The target is the bacterial cell division protein ZapA.

Target sequence: MVAEKTSITITIRGKKYSFRTEADSLRVQQVVELVNHKLDELDQQSMSHHKGGVSETRLVMLALLNFVDESLTCQQSLSEIESRSELLLKEISLVGV

Starting binder: SSFPEKARAAISIAESLARRSRRGEPPDEEGEREAISLLFSMIADGSPLAPPVIIEVASLILS

Predicted starting complex, target first:
Amino acid sequence: MVAEKTSITITIRGKKYSFRTEADSLRVQQVVELVNHKLDELDQQSMSHHKGGVSETRLVMLALLNFVDESLTCQQSLSEIESRSELLLKEISLVGV
Amino acid sequence: SSFPEKARAAISIAESLARRSRRGEPPDEEGEREAISLLFSMIADGSPLAPPVIIEVASLILS
């Protein structure tokens, strides 16, 4: 078994994308499902009716930007949880001494 | 195949695509596919630095 990288091909909106990754097939499938779900949302939210010839690339990039925005929001929330947890551990330590 | 190589390649391709668009040239579909494939690779790898690269590539391609 090749230890660290495999070449895989995924299909998004009828186009194939090939890349090498260390991720296993389960993680790759999760990424594909996330991207497809976001693309379906963007299609449903489009106010101007698109044609099949308009920029699939633009839709994919918008989906990835939305993913980035969610990731940054999540990182902010985790940082806040870490800060509150540190304060709580400090309070517990003061009581238990 | 490392993250700096993938990031550099994706940004370079996106810069070329942006220049073609400003000249009114038709899109390079193979270049678009390659850039997006590199972004998918970085996301699948779980790199915490993928978000800044995605933003840079998107600003070039969508502009």
């Amino acid at each position: 078994m090749v230890a660290e990288k495999t070449s895989i091909t995924i299909t998004i909106r009828g186009k194939k994308y090939s890349f090498r990754t260390e991720a296993d097939s389960l993680r790759v499938q999760q990424v594909v499902e996330l991207v497809n779900h976001k693309l379906d949302e963007l299609d449903q939210q489009s106010m101007s009716h698109h044609k099949g010839g308009v920029s699939e690339t633009r839709l994919v990039m918008l989906a990835l930007l939305n993913f980035v925005d969610e990731s940054l929001t999540c990182q902010q929330s985790l940082s806040e949880i870490e800060s509150r947890s540190e304060l709580l551990l400090k309070e517990i330590s003061l009581v238990g001494v | 195949s490392s993250f700096p190589e993938k990031a550099r390649a994706a940004i370079s391709i996106a810069e070329s695509l942006a220049r073609r668009s400003r000249r009114g040239e038709p899109p390079d579909e193979e270049g678009e596919r390659e850039a997006i494939s590199l972004l998918f690779s970085m996301i699948a790898d779980g790199s915490p630095l993928a978000p800044p690269v995605i933003i840079e590539v998107a600003s070039l391609i969508l502009s």

All structures and binding outcomes here are predictions from modelled interfaces, not measurements.

Q: If Phe40Tyr + Ser41Pro were the only difference from the starting binder, would predicted binding remain the same?

A: No, it would fall sharply. In the binder's second helix, Phe40 sits among the target's Ile10, Ile12, Tyr17, Phe19 and Val35, while Ser41 touches target Phe19 and hydrogen-bonds to the backbone of Arg20. The variant has no reliable modelled pose. Tyrosine may push a hydroxyl into a greasy pocket, and proline may distort the helix, but their effects cannot be separated.

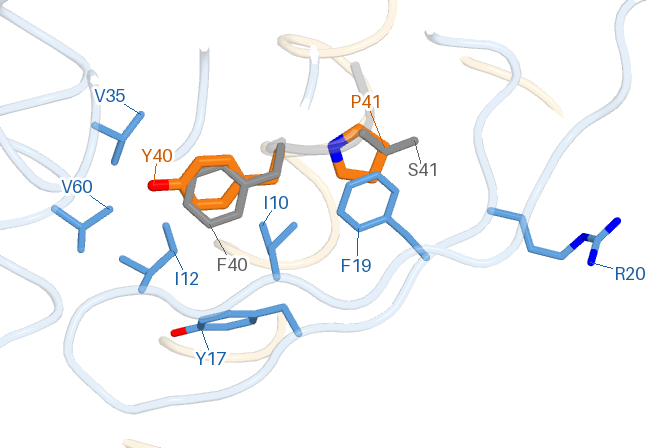
Phe40Tyr + Ser41Pro near target Ile10, Ile12, Tyr17, Phe19 and Arg20, with old side chains gray, new ones orange and target residues blue. Throughout, dashed lines are the polar contacts of just the one model drawn; some don't hold up in repeat predictions, and the text doesn't count them.

Q: Is complex formation predicted to be favoured or disfavoured by Ile61Glu?

A: Strongly disfavoured. Ile61, in the binder's third helix, rests against target Met61. With glutamate there, the binder cannot be placed with confidence. A likely reason is the cost of taking a charged group out of water to face a nonpolar side chain.

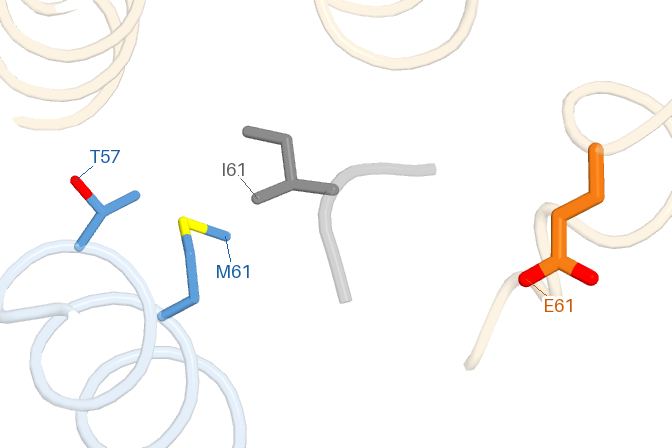
Ile61Glu, laid onto the earlier design's pose, beside target Thr57 and Met61.

Q: Relative to the working design, is the Asp45Phe variant expected to be a tighter or a looser binder?

A: Much looser. Asp45, in the binder's second helix, hydrogen-bonds to target Thr21 and the backbone of Glu22, where a strand gives way to a loop. Phenylalanine's ring cannot make those bonds, which may be why no convincing pose emerges.

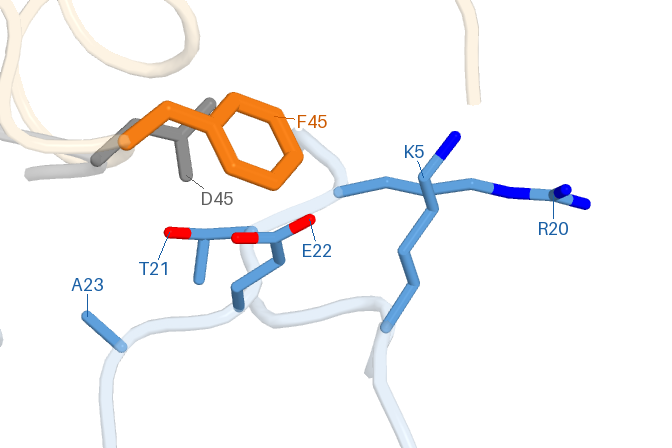
Asp45Phe, laid onto the earlier design's pose, near target Arg20, Thr21 and Glu22.

Q: Good or bad for predicted binding: Phe40Leu + Asp45Trp?

A: Bad. The pose is again uncertain, so the new contacts are unknown. Leucine offers the target's hydrophobic pocket less bulk than Phe40, and tryptophan removes the carboxylate that bonds to target Thr21 and Glu22. Either could contribute.

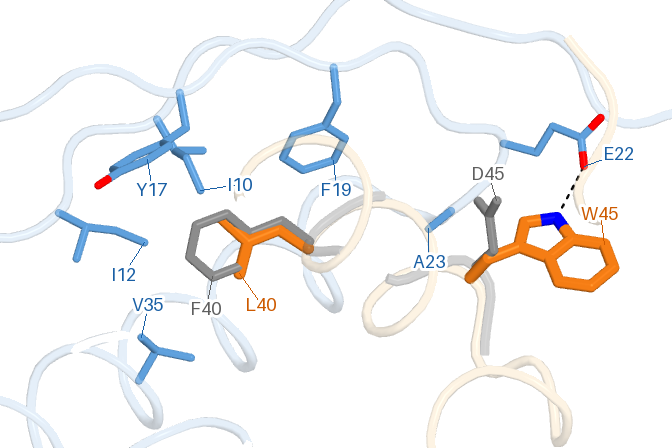
Phe40Leu + Asp45Trp with target Ile10, Ile12, Phe19, Glu22 and Val35.

Q: Would modelled binding stay the same with Arg33Tyr as the only replacement?

A: No, it would rise greatly. Arg33, in the binder's second helix, lies against target Tyr17 and hydrogen-bonds to the backbone of Lys16. Tyrosine gives up the bond but keeps the packing, and binder Ile43 gains a contact with target Leu64. Removing a positive charge near the target's Lys15 and Lys16 may help, though the contacts alone do not explain so large a gain. This variant becomes the working design.

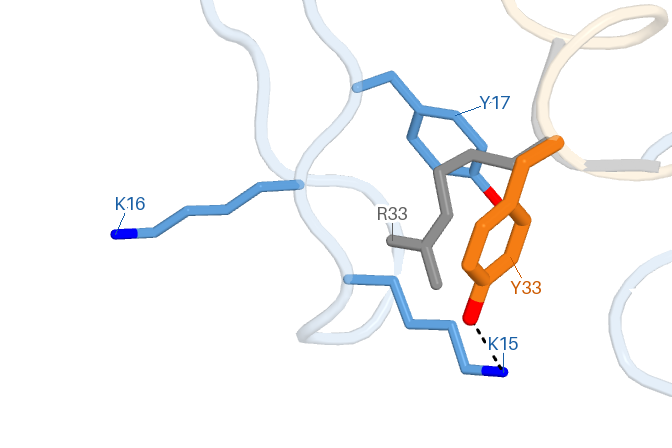
Arg33Tyr beside target Lys15, Lys16 and Tyr17.

Q: Do the predictions favour or disfavour the complex with Phe40Leu + Ser41Ile?

A: They disfavour it. Leu40 still reaches target Ile12 and Phe19, but loses Ile10 and Val35. Ile41 touches target Phe19 as the serine does, while binder Ala44 loses its contact with that ring. An underfilled pocket is a plausible cause, although this pair does not isolate it.

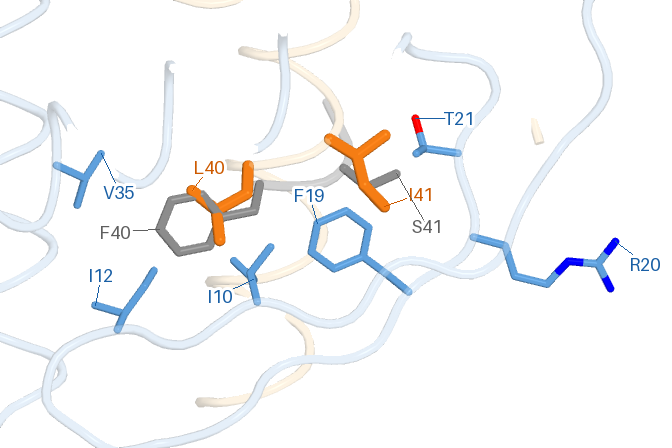
Phe40Leu + Ser41Ile among target Ile10, Ile12, Phe19 and Val35.

Q: Is the Ile36Phe + Ser41Ala variant predicted to bind more tightly or more loosely than the working design?

A: Far more loosely. Ile36, in the binder's second helix, fits between target Tyr17, Thr57 and Val60. Phenylalanine keeps these neighbours and extends to Met61 and Leu64, and Ala41 stays against target Phe19. However, binder Phe40 loses touch with target Val35. The added ring may wedge the helix out of position, so a wider reach need not mean a better fit.

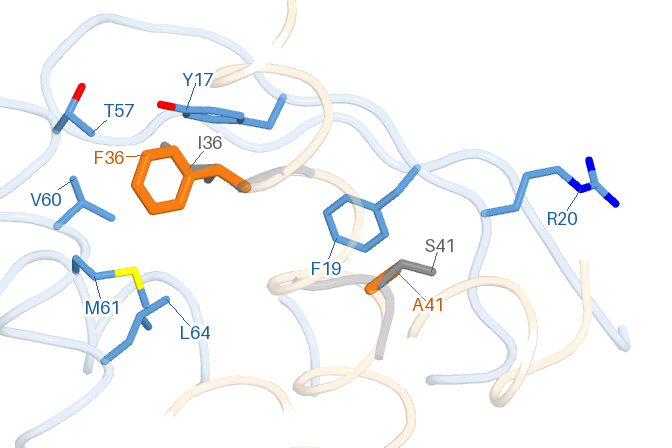
Ile36Phe + Ser41Ala with target Tyr17, Phe19, Thr57, Val60, Met61 and Leu64.

Q: Good or bad for computed binding: Phe40Trp + Ile61Ala?

A: Very bad. No dependable pose is found. Tryptophan may be too large for the pocket that holds Phe40. Alanine, meanwhile, removes most of a side chain that in the working design leans on target Thr57 and Met61. Crowding at one site and a gap at the other are both possible.

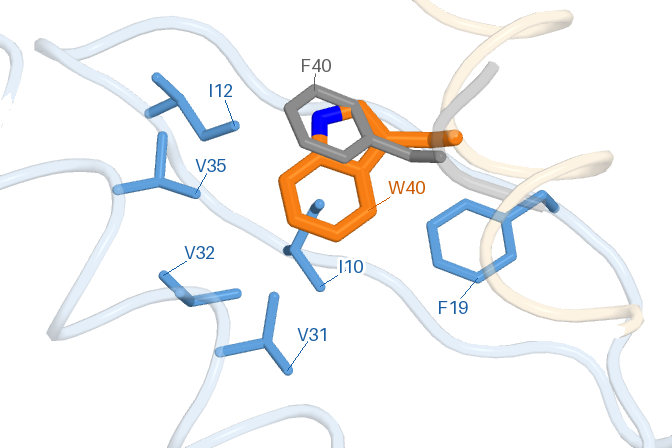
Phe40Trp among target Ile10, Ile12, Phe19 and Val35.

Q: If Ile43Trp were the only difference from the working design, would predicted binding hold steady?

A: No, it would drop steeply. Ile43, in the binder's second helix, touches target Leu64. Tryptophan also reaches target Val31, Val35 and Phe67, and its backbone bonds to Arg27, while binder Lys6 gains a bond to the target's Arg20 backbone. But the binder's Ala44, Pro51 and Ile54 lose their contacts with target Phe19, Val68 and Leu64, respectively. The large ring seems to find room at its neighbours' expense.

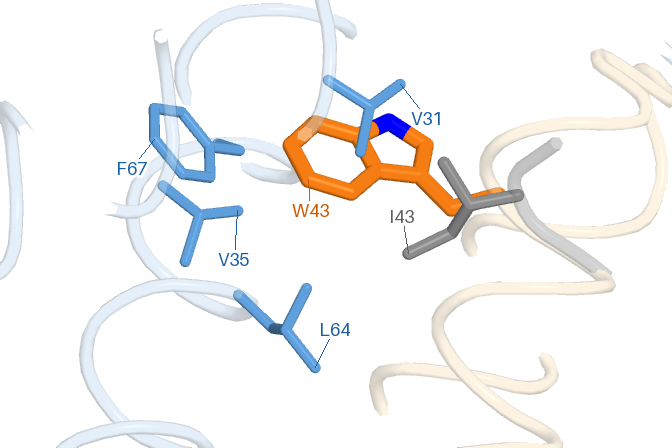
Ile43Trp against target Val31, Val35, Leu64 and Phe67.

Q: Is complex formation expected to be favoured or disfavoured by Glu32Arg + Ala44Arg?

A: Heavily disfavoured. Both positions are in the binder's second helix, where Glu32 touches and hydrogen-bonds to target Thr57, and Ala44 tucks against target Phe19. The variant's placement is unreliable. Arginine at 32 reverses the charge and may break the bond, while at 44 it probably crowds a snug, largely nonpolar spot.

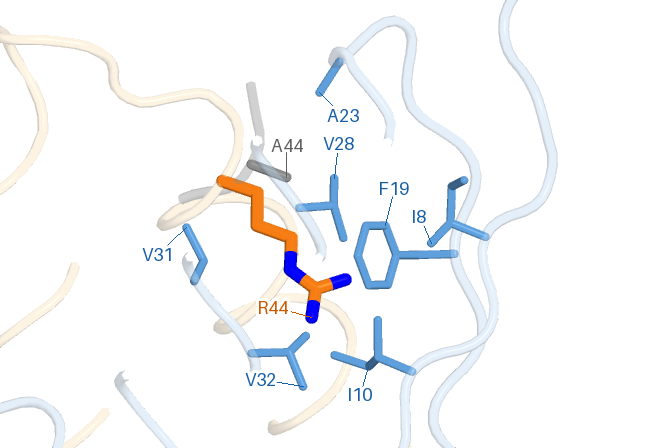
Ala44Arg, laid onto the earlier design's pose, near target Ile10, Phe19, Val28 and Val31.

Q: Relative to the working design, is the Leu39Val variant modelled as tighter or looser?

A: Looser. From the binder's second helix, Leu39 spans the target's helical residues Met61 and Leu64. Valine keeps only Leu64. It is still hydrophobic, but apparently too short to cover the patch, and it is also less comfortable in a helix.

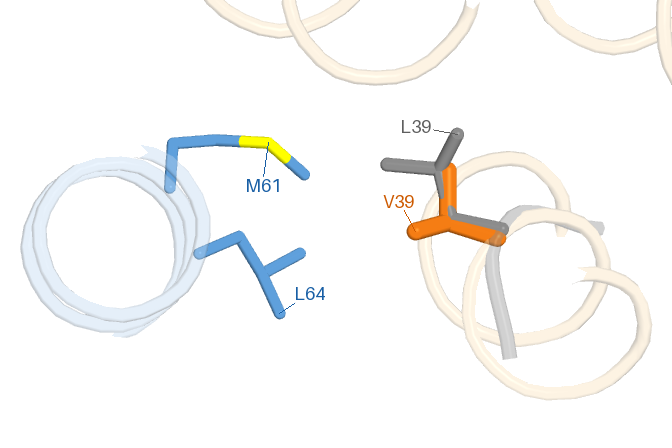
Leu39Val facing target Met61 and Leu64.

Q: Good or bad for predicted binding: Phe40Leu alone?

A: Very bad. Leucine contacts target Ile12, Tyr17 and Phe19 but falls short of Ile10 and Val35. A new hydrogen bond from binder Ser37 to the target's Ser18 backbone does not compensate. This variant isolates position 40, and suggests that the pocket needs the reach of the phenyl ring. The contacts do not explain why the loss is milder when Ser41Ile accompanies it.

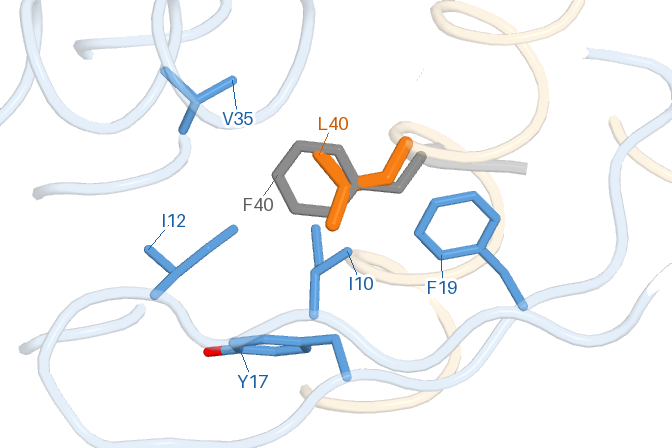
Phe40Leu among target Ile10, Ile12, Tyr17, Phe19 and Val35.

Q: With Tyr33 now in the binder, would Ile61Glu leave predicted binding unchanged?

A: No, it would decrease greatly. Here Ile61 packs against target Thr57 and Met61, and its backbone bonds to Arg58. Glutamate once more leaves the pose unresolved. The same result in both backgrounds suggests that this position is poorly suited to a negative charge, even with a target arginine nearby.

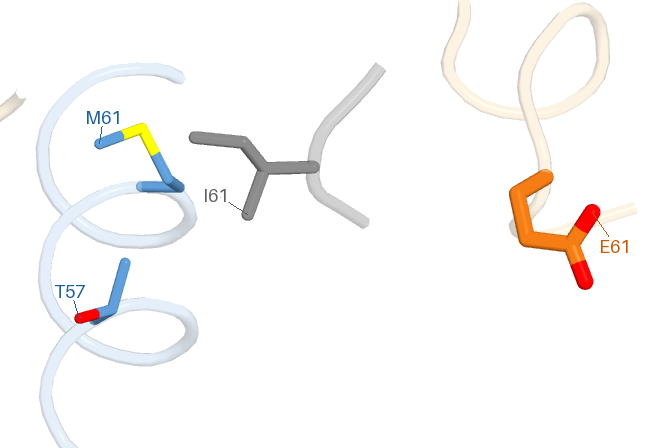
Ile61Glu, laid onto the earlier design's pose, next to target Thr57 and Met61.

Q: Is the modelled complex favoured or disfavoured by Pro27Glu?

A: Neither; it fares about the same. Pro27 lies in a binder loop with no lasting target contact, and glutamate only grazes target Ser55. A charge here can probably stay in water, costing little and adding little. The working design keeps its proline.

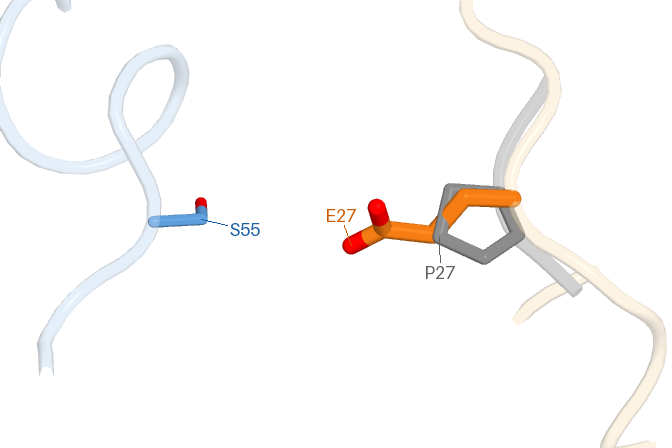
Pro27Glu near target Ser55.

Q: Is the Tyr33Leu + Ser37Ile variant expected to be tighter or looser than the working design?

A: Much looser. Leu33 keeps the contact with target Tyr17. Ser37, which only brushes the target strand from Tyr17 to Phe19, becomes an isoleucine pressed against Phe19. Elsewhere, binder Ile43 loses target Leu64, and binder Asp45 loses its bond to target Thr21. Extra bulk at 37 may lift the helix away from the strand, but a cost from Leu33 cannot be excluded.

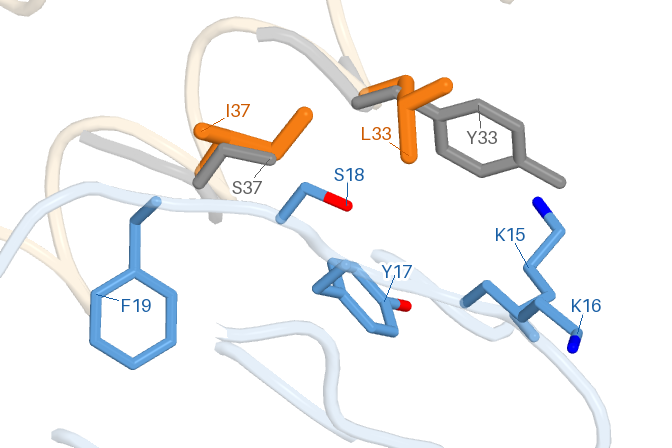
Tyr33Leu + Ser37Ile along the target strand from Lys15 to Phe19.

Q: Good or bad for modelled binding: Leu62Phe?

A: Bad. Near the end of the binder's third helix, Leu62 contacts the target's Arg58, Met61 and Leu62, and its backbone bonds to Arg58. Phenylalanine loses that bond and trades target Leu62 for Leu65. Binder Ala58 and Ile61 leave target Met61, and binder Ala44 leaves target Phe19. New contacts from binder Lys6 and Ile36 do not make up for this, perhaps because the ring unseats the third helix.

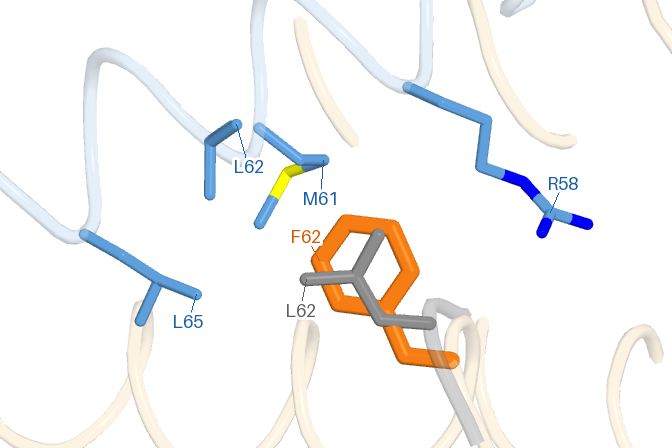
Leu62Phe against target Arg58, Met61, Leu62 and Leu65.

Q: If Tyr33Thr + Pro51Ile were the only difference from the working design, would predicted binding remain the same?

A: No, it would increase. Thr33 stays against target Tyr17, and also touches and hydrogen-bonds to Lys15. In the binder's third helix, Ile51 keeps proline's contact with target Val68 and extends to Leu72. Binder Lys6 gains a bond to the target's Arg20 backbone and binder Val57 meets target Met61, while the binder's Ala44, Ala58 and Ile61 each give up an interaction.

A small polar group beside lysine and a longer nonpolar one against the target helix both make chemical sense, but neither can take the credit alone. Both replacements enter the working design.

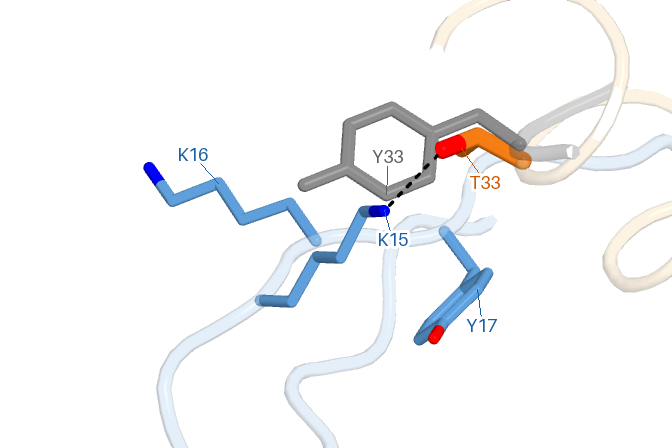
Tyr33Thr beside target Lys15, Lys16 and Tyr17.

Q: Is complex formation predicted to be favoured or disfavoured by Ser12Asp + Ser41Ala?

A: Neither; it is essentially unaffected. Position 12, in the binder's first helix, makes no persistent target contact with either side chain. Ala41 still touches target Phe19 but loses serine's bond to the Arg20 backbone, so that bond appears dispensable. This also hints that Ile36Phe drives the loss in the earlier Ile36Phe + Ser41Ala variant, though the backgrounds differ. Neither replacement is kept.

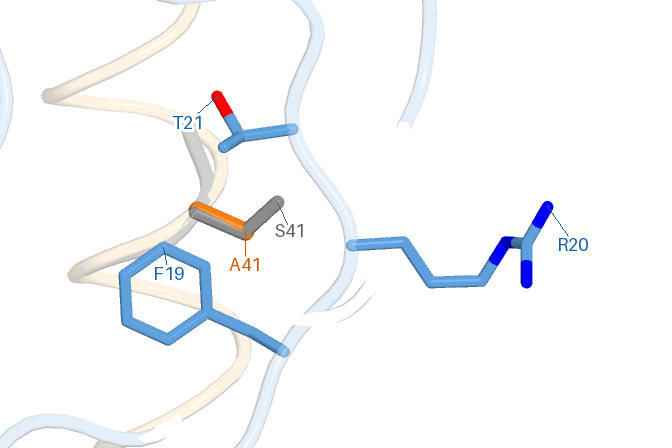
Ser41Ala near target Phe19, Arg20 and Thr21.

The best design overall differs from the start by Arg33Thr + Pro51Ile. It has a confidently modelled interface and is predicted to bind far better than the starting binder.

Final binder: SSFPEKARAAISIAESLARRSRRGEPPDEEGETEAISLLFSMIADGSPLAIPVIIEVASLILS

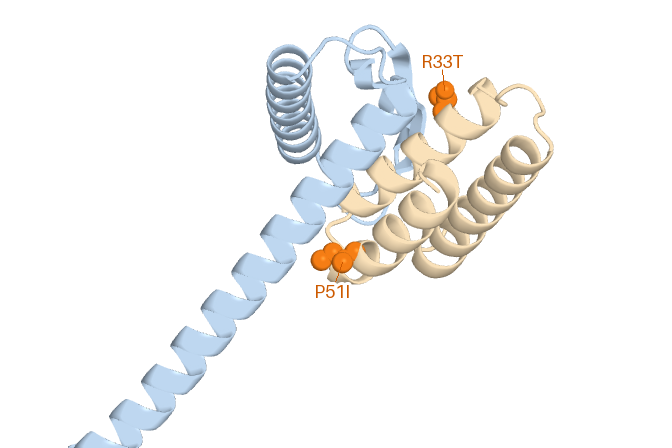
The final complex, with the target pale blue, the binder pale orange and the side chains that differ from the start as orange spheres.

For ZapA, the predictions favour a closely fitted hydrophobic core. Binder position 40 does best as phenylalanine, filling the pocket formed by target Ile10, Ile12, Tyr17, Phe19 and Val35. Around it, the binder's Ile36, Leu39, Ile43 and Leu62 supply medium-sized aliphatic side chains that meet the target's helices. Ile51, Ile54 and Ile55 continue that surface over target Val68, with Ile51 reaching Leu72.

At the rim, the predictions favour polar partners: binder Asp45 for target Thr21 and Glu22, binder Glu32 for target Thr57, and an uncharged residue with a hydroxyl at 33, near target Lys15 and Tyr17. In the final model, binder Glu29 also forms a salt bridge with target Lys15. Small residues appear to suit binder positions 37, 41 and 44, although these are only tested in pairs of replacements, and positions 12 and 27 seem tolerant of a negative charge.

The predictions argue against shortening the binder's side chains at 39 or 40, placing glutamate at 61, or putting aromatic rings at 43, 45, 62 and probably 36. Where a bigger ring reaches more of this target, it tends to cost contacts elsewhere.